Interviewer: How does a small helical protein grip a surface where greasy side chains lie among charges and exposed backbone? That is the problem posed by this site on large ribosomal subunit protein uL23 from Planctomycetota.

The target sequence is: MLEPHYILRRPLLTEKSTQAMESANMYTFEVDRRASKRDIKAAVEKAFGVTVEKVNTQNRKGGSRRFRYGTVEAGEWKRATVRIAEGQKIDLF

The starting minibinder, 65 residues long, is: HFSPEELRERRMAQRIADRKWRKHLEYLRLADEARRAGDDESLETYTVRADAQLALHDFYMELLQ

Here is the predicted structure of the unmutated complex.
């Protein structure tokens, strides 16, 4: 089992993610590529003392990538978006 | 040499980093209290929370580099 703080690497703070925090109580993080939704839920709940209702994940690519026929994928990272219980918030600021 | 906007952004990041440092220390104090009380569950929880605040502190400090 991955350690909670090892799973959550950094917040992703964009205009869209900041709006989602205020409008939908959704928070976005870069997480360990190997982390499952269950791992991410546990890590966020333990680290911030909140209840996570939903976790969505996406495998993401940075910068230029090589595809099978002309480029080879050099690396991936995982983006996790979590929605927490109404009335709770994560203080990223 | 930073522009006025850059200085404003840097001051904001510094204020946030300082707040995360203070929260980090607060959770370390709570962890120490739990350790002395023999409360292993709270000790682990507060240690994890302290580490999360330290990671946020480091994130904002990197923005100042």
């Amino acid at each position: 089992m991955l350690e909670p703080h090892y799973i959550l690497r950094r917040p992703l703070l964009t205009e869209k993610s900041t709006q989602a925090m205020e409008s939908a109580n959704m928070y976005t993080f870069e997480v360990d590529r190997r982390a499952s939704k269950r791992d991410i839920k546990a890590a966020v709940e333990k680290a911030f003392g909140v209840t996570v209702e939903k976790v969505n994940t996406q495998n993401r690519k940075g910068g230029s990538r090589r595809f099978r026929y002309g480029t080879v994928e050099a690396g991936e990272w995982k983006r996790a978006t979590v929605r927490i219980a109404e009335g709770q918030k994560i203080d990223l600021f | 040499h930073f522009s006025p906007e850059e200085l404003r952004e840097r001051r904001m990041a510094q204020r946030i980093a300082d707040r995360k440092w203070r929260k980090h220390l607060e959770y370390l104090r709570l962890a120490d209290e739990a350790r002395r009380a023999g409360d292993d569950e709270s000790l682990e929880t507060y240690t994890v929370r302290a580490d999360a605040q330290l990671a946020l502190h480091d994130f904002y400090m990197e923005l100042l580099q």

Designer: It uses two helices. The first meets the end of the target chain, around Asp91 and Phe93. The second runs from the target's Lys46, Ala47 and Phe48 across to its Pro11 and Leu13. The structures and binding effects we discuss all come from computation, so none should be taken as an experimental result.

Interviewer: The first design changes the binder's Glu44 to Asp and Asp51 to Ser. What happens?

Designer: It is predicted to bind better, and becomes the working design. Both positions are on the second helix. Glu44 only grazes the target's Lys46, whereas the shorter Asp forms a salt bridge with it. Ser51 rests against the target's His5 as Asp did, without the charge. The salt bridge is a plausible source of the gain, but the two changes cannot be separated here.

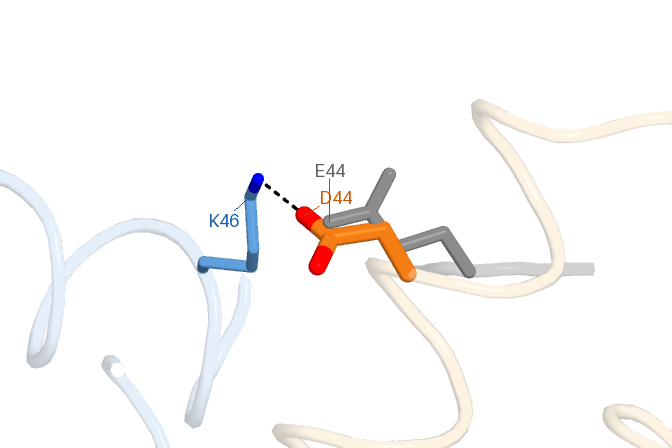
Glu44 to Asp beside target Lys46, with the old side chain gray, the new one orange and target residues blue. The close-ups each come from a single predicted structure, whose polar contacts are dashed; the discussion ignores those that don't recur across predictions.

Interviewer: What about Ala52 to Val?

Designer: That comes out behind in the prediction, so Ala stays. Alanine sits against the target's Phe48, and valine touches Ala47 as well. Extra contact need not mean a better fit: the branched side chain may crowd a close approach, and valine is also less comfortable in a helix.

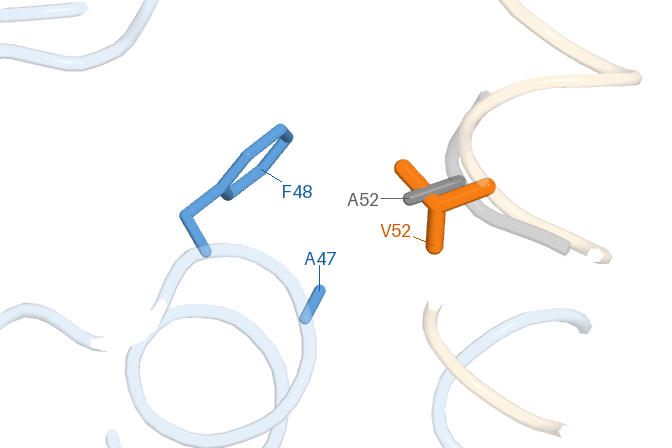
Ala52 to Val, with target Ala47 and Phe48.

Interviewer: And Ala55 to Met?

Designer: It is predicted to boost binding greatly, and joins the working design. From the second helix, alanine scarcely reaches the target's Leu8 and Arg9. Methionine lies against Arg9 and Arg10 on the target's strand. Arginine has a hydrocarbon stretch beneath its charged tip, and a long, flexible, nonpolar side chain probably covers surface there that alanine leaves bare.

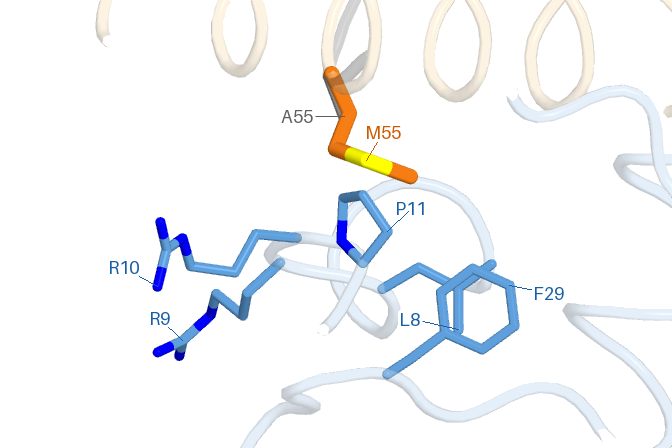
Ala55 to Met among target Leu8, Arg9, Arg10, Pro11 and Phe29.

Interviewer: How does a design with Ile16 to Phe, Thr45 to Asp, Arg49 to Ile and Phe59 to Tyr fare?

Designer: It is predicted to bind worse and is set aside. Phe16 still meets the target's Phe93, and Tyr59 still covers its Arg10, Pro11 and Leu13. Salt bridges even appear, from binder Asp45 to target Lys46 and from binder Arg19 to target Asp91. But Ile49 loses arginine's hydrogen bond to the Lys46 backbone and most of its contact with target Ala47. That loss may outweigh the new bridges, though any of the changes could contribute.

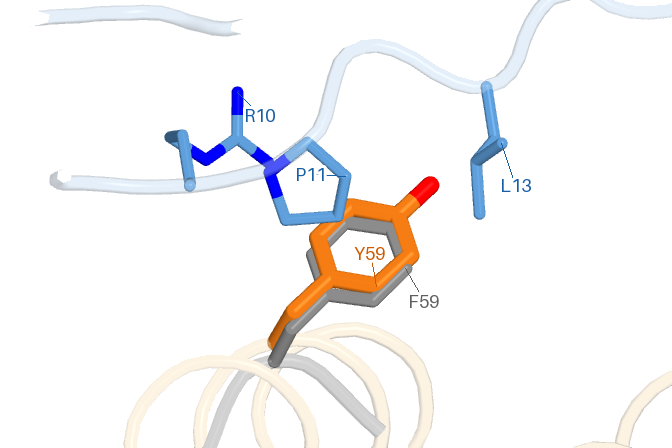
Phe59 to Tyr, with target Arg10, Pro11 and Leu13.

Interviewer: Suppose we take Ala52 to Leu with Gln53 to Ile?

Designer: The pair comes out far behind in the prediction, and neither is kept. In the working design, Ala52 nestles against the target's Phe48 while Gln53 just brushes it. The variant has no reliable placement on the target, so its contacts are unknown. Crowding at 52 would fit the valine result, but Ile53 may share the blame.

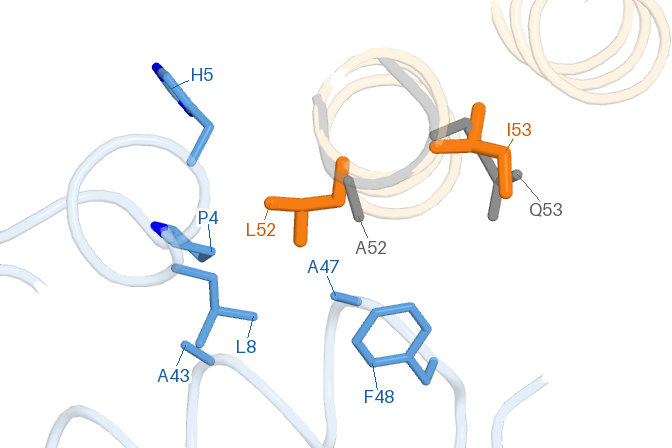
Ala52 to Leu and Gln53 to Ile, with target residues including Leu8, Ala47 and Phe48.

Interviewer: What comes of Ile16 to Gln, Arg49 to Asp, Phe59 to Leu and Tyr60 to Arg?

Designer: Together they are predicted to be severely damaging, so the working design stands. No trustworthy bound arrangement emerges. The original residues touch the target in several places: Ile16 at Phe93, Arg49 at Lys46 and Ala47, Phe59 around Pro11, and Tyr60 at the Leu92 backbone. Disturbing them all may leave too little to position the binder.

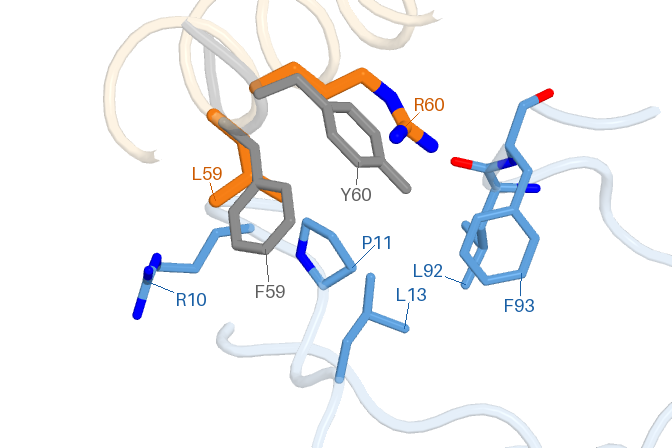
Phe59 to Leu and Tyr60 to Arg, overlaid on the earlier design's pose, with target Arg10, Pro11, Leu13, Leu92 and Phe93.

Interviewer: And Val48 to Ala alone?

Designer: That is predicted to be tolerated, with no clear gain, so Val remains. Valine, on the second helix, touches the target's Pro4, Lys46 and Ala47. Alanine keeps only Lys46, while the binder's Asp44 settles against that lysine too. Either this compensates, or valine's extra contacts are worth little.

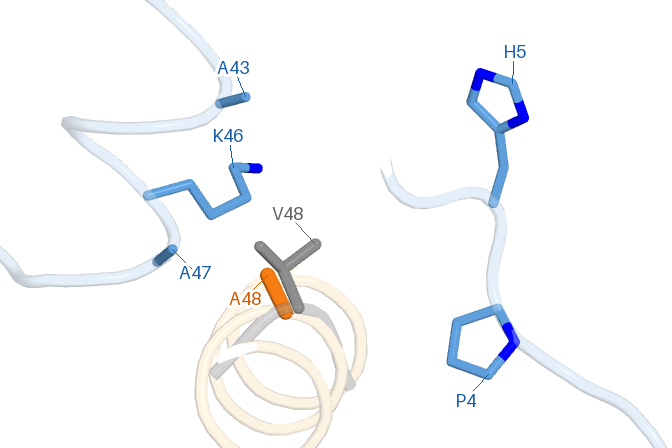
Val48 to Ala amid target Pro4, His5, Ala43, Lys46 and Ala47.

Interviewer: What about Arg49 to Val with Met55 to Tyr?

Designer: This design is predicted to bind far worse and is dropped. It cannot be placed on the target with confidence, so I can only reason from what is removed. Valine cannot reproduce arginine's hydrogen bond to the target's Lys46 backbone, and a rigid tyrosine ring may not follow the target's Arg9 and Arg10 as methionine does.

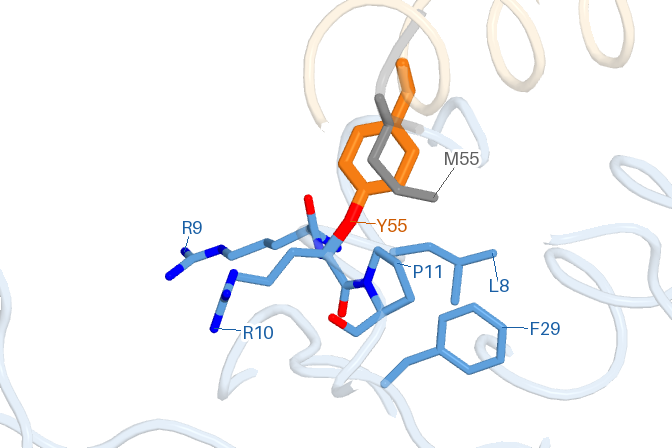
Met55 to Tyr, with target Leu8, Arg9, Arg10, Pro11 and Phe29.

Interviewer: How does Tyr60 to Trp do?

Designer: It comes out about level in the prediction and is not adopted. Near the end of the second helix, tryptophan preserves tyrosine's hydrogen bond to the target's Leu92 backbone, and its broader ring adds contact with target Leu13 and Phe93. The contacts do not explain why this brings no gain.

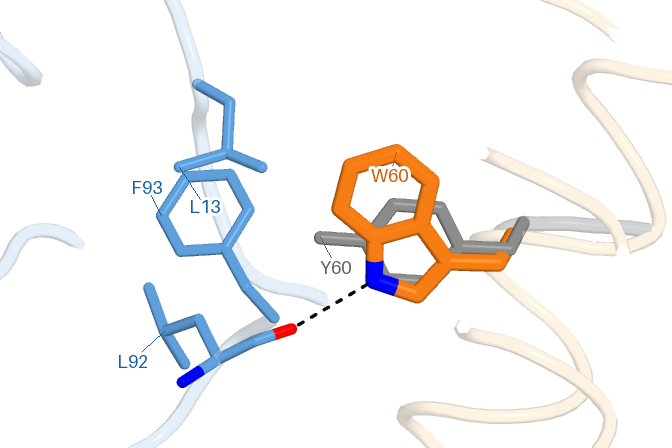
Tyr60 to Trp beside target Leu13, Leu92 and Phe93.

Interviewer: Take Ile16 to Arg, Val48 to Ala, Phe59 to His and Tyr60 to Phe. What then?

Designer: Predicted binding is essentially unchanged, and so we keep the working design. Arg16 still leans on the target's Phe93, Ala48 again keeps only target Lys46, and His59 holds target Pro11 and Leu13 but loses Arg10. Phe60 trades the backbone hydrogen bond for nonpolar contact with target Leu13, Leu92 and Phe93. The binder's Met55 also reaches target Pro11 and Phe29, so gains and losses may cancel.

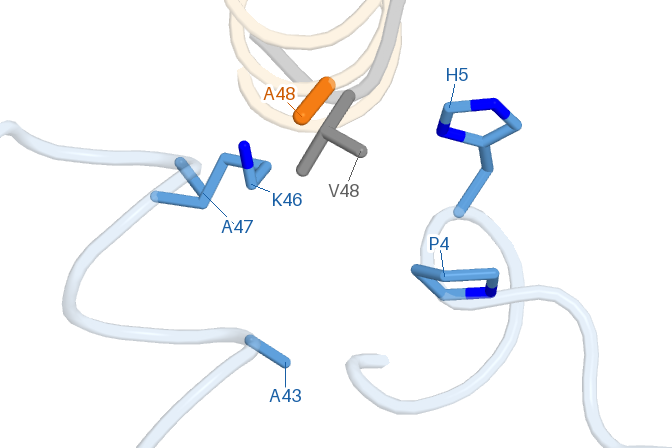
Val48 to Ala, with target Pro4, His5, Ala43, Lys46 and Ala47.

Interviewer: And Phe59 to Leu by itself?

Designer: It is predicted to diminish binding sharply, so Phe stays. The ring spans the target's Arg10, Pro11 and Leu13, while leucine reaches only Pro11. Being hydrophobic is apparently insufficient. Since histidine is tolerated in the previous combination, I infer that this patch prefers a flat ring to a branched chain.

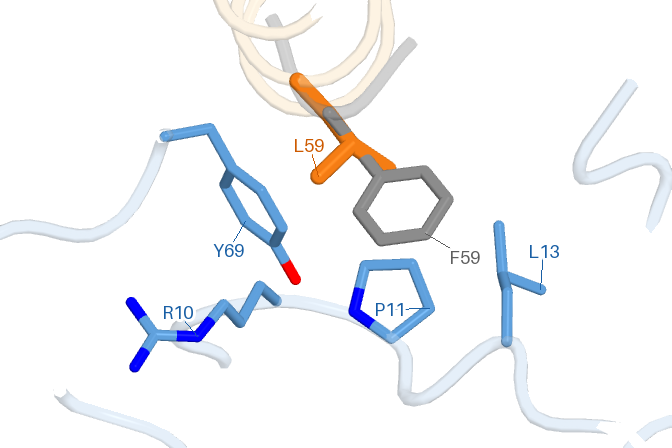
Phe59 to Leu, with target Arg10, Pro11, Leu13 and Tyr69.

Interviewer: What happens with Ile16 to Pro and Val48 to Lys?

Designer: The prediction puts that design far behind, and it is discarded. Pro16 still touches the target's Phe93, but proline lacks the backbone hydrogen that a helix uses and may distort the first helix. Lys48 loses target Pro4 and Ala47 and puts a positive charge beside target Lys46. Either could be responsible. New contacts elsewhere, including a hydrogen bond from binder Thr45 to Lys46, do not rescue it.

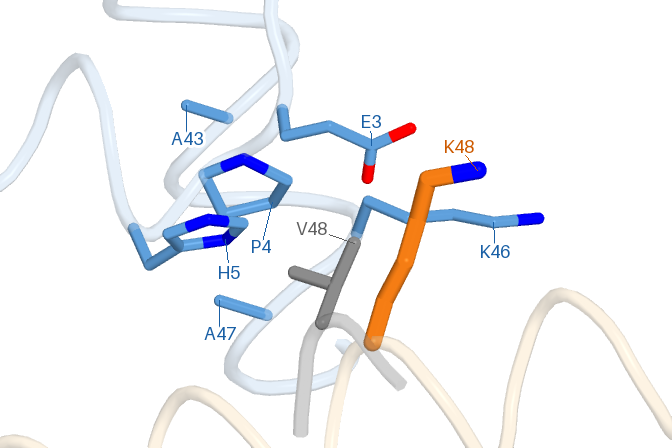
Val48 to Lys, with target Glu3, Pro4, His5, Ala43, Lys46 and Ala47.

Interviewer: What about Ala13 to Ile, Asp40 to Ala, Tyr60 to Trp and Leu63 to Lys?

Designer: The set is predicted to be advantageous, and all four enter the working design. Trp60 again keeps the bond to the target's Leu92 backbone and adds its Leu13 and Phe93. Binder positions 13, 40 and 63 make no lasting target contact before or after. Because Trp60 alone is neutral, the contacts leave the gain unexplained. The other changes might act through the binder's own fold or charge.

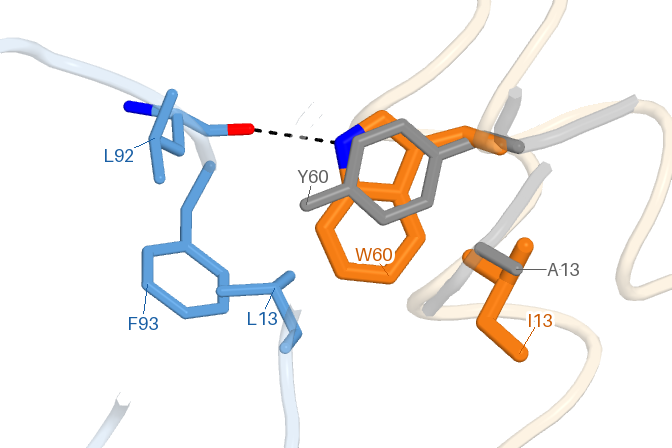
Tyr60 to Trp and Ala13 to Ile, with target Leu13, Leu92 and Phe93.

Interviewer: How does Arg49 to Asp fare alone?

Designer: It is predicted to bind much worse, so Arg is retained. Arginine donates a hydrogen bond to the target's Lys46 backbone and lies against Ala47. Aspartate only skims those residues and Phe48. It is short, cannot donate that bond, and may be repelled by the carbonyl oxygens at the end of the target's helix.

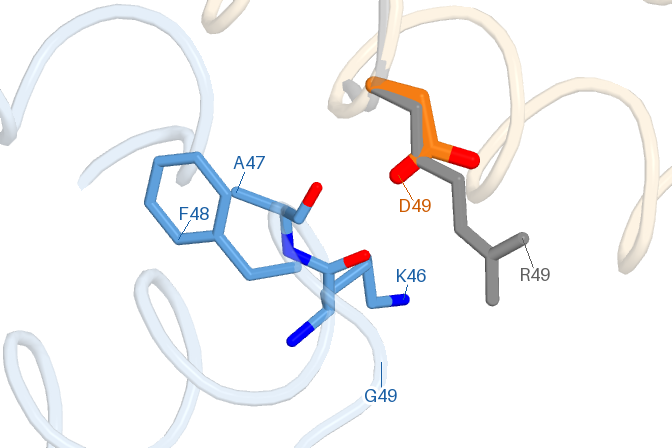
Arg49 to Asp near target Lys46, Ala47, Phe48 and Gly49.

Interviewer: And Arg19 to Val with Phe59 to Glu?

Designer: That pairing is predicted to be highly damaging and goes no further. On the first helix, Val19 loses arginine's hydrogen bond to the target's Phe93 backbone. Glu59 gains a salt bridge with target Arg10 and keeps Pro11, but gives up Leu13. The bridge, even with added contact from binder Met55, seems a poor exchange for the ring and the hydrogen bond.

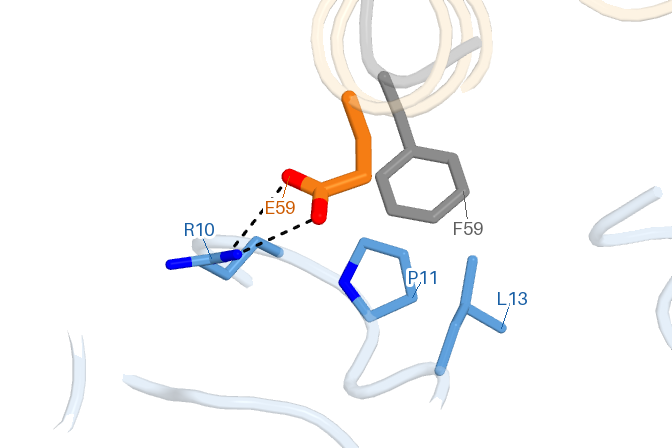
Phe59 to Glu, with target Arg10, Pro11 and Leu13.

Interviewer: What does Ser51 to Tyr do?

Designer: It makes little difference to predicted binding, and Ser stays. Both side chains rest on the target's His5, as the original aspartate does. Such different residues keeping the same partner suggests a permissive position.

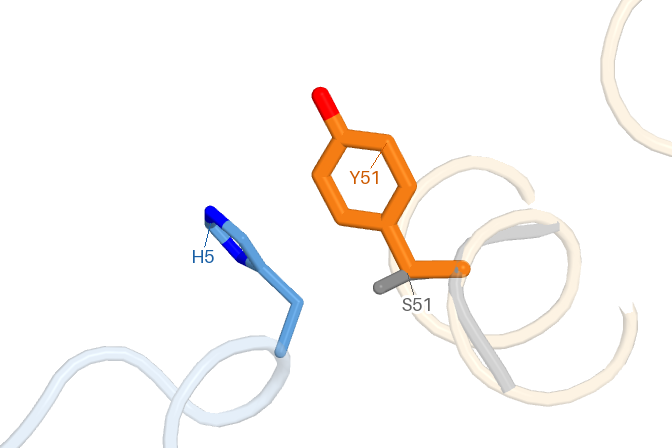
Ser51 to Tyr next to target His5.

Interviewer: How about Glu5 to Ala, Lys23 to Ala, Asp32 to Glu and Phe59 to His?

Designer: They are predicted to be tolerated, without an advantage, and are not carried forward. Binder positions 5 and 32 have no stable target contact either way. Ala23 loses lysine's salt bridge to the target's Asp91, which suggests that bridge is dispensable. His59 touches target Pro11 and Leu13, just as Phe does in the current working design, again consistent with a preference for a ring.

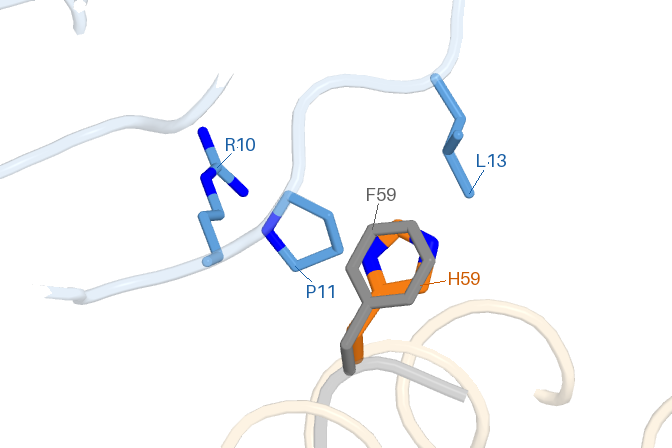
Phe59 to His, with target Arg10, Pro11 and Leu13.

Interviewer: And Ile16 to Met with Arg19 to Ile?

Designer: This one comes out behind in the prediction, so neither is taken up. Met16 maintains contact with the target's Phe93, but Ile19 loses the hydrogen bond to that residue's backbone and finds no steady partner. The missing bond is the likelier cause, although neither change is isolated.

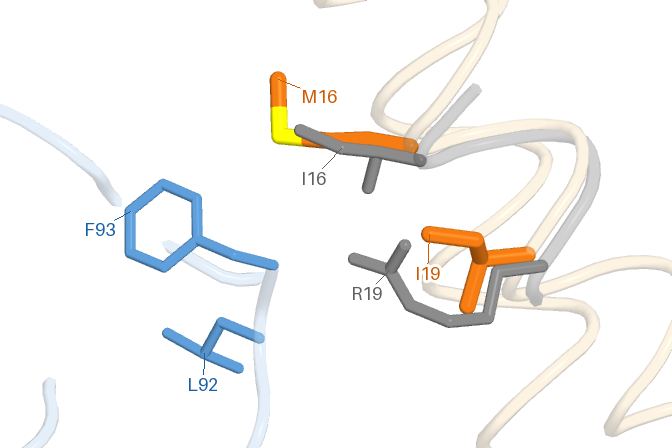
Ile16 to Met and Arg19 to Ile, with target Leu92 and Phe93.

Interviewer: Which design is best overall?

Designer: The working design, carrying Ala13 to Ile, Asp40 to Ala, Glu44 to Asp, Asp51 to Ser, Ala55 to Met, Tyr60 to Trp and Leu63 to Lys. It is predicted to bind far better than the start, with a confidently modelled interface.

Its sequence is: HFSPEELRERRMIQRIADRKWRKHLEYLRLADEARRAGDAESLDTYTVRASAQLMLHDFWMEKLQ

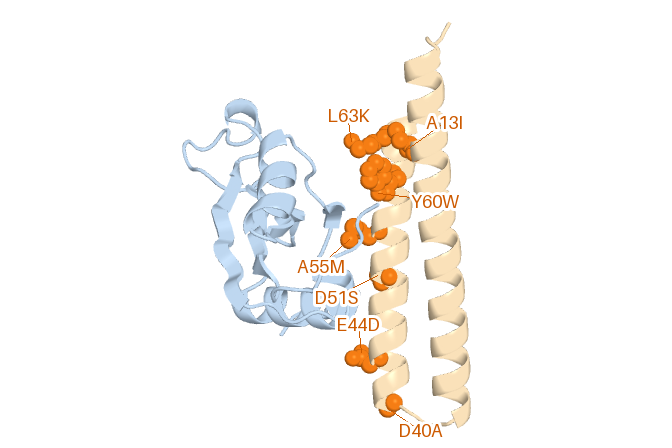
The whole final complex, with the target pale blue, the binder pale orange and side chains that differ from the start as orange spheres.

Interviewer: So what does this target want from a binder?

Designer: The predictions most clearly favor three features on the second helix: a long, flexible Met55 along the target's Arg9 and Arg10, a ring at 59 over its Pro11 and Leu13, and Arg49 reaching its Lys46 backbone. They also favor a small Ala52, and accept Tyr, Trp or, in combination, Phe at 60. Asp44 pairing with target Lys46, and Arg19 bonding to the target's Phe93 backbone, look useful, though that evidence comes from combined changes. The binder's Lys20 holds target Asp91 and Phe93, and its Leu56 sits against target Pro11 and Leu92, but neither is varied.

There is latitude at binder position 51, and alanine will do at 48. The predictions argue against Val at 52, Asp at 49 and Leu at 59, and, less certainly, against proline in the first helix or lysine at 48. They also discourage giving up a backbone hydrogen bond or a well-seated ring in return for an extra salt bridge.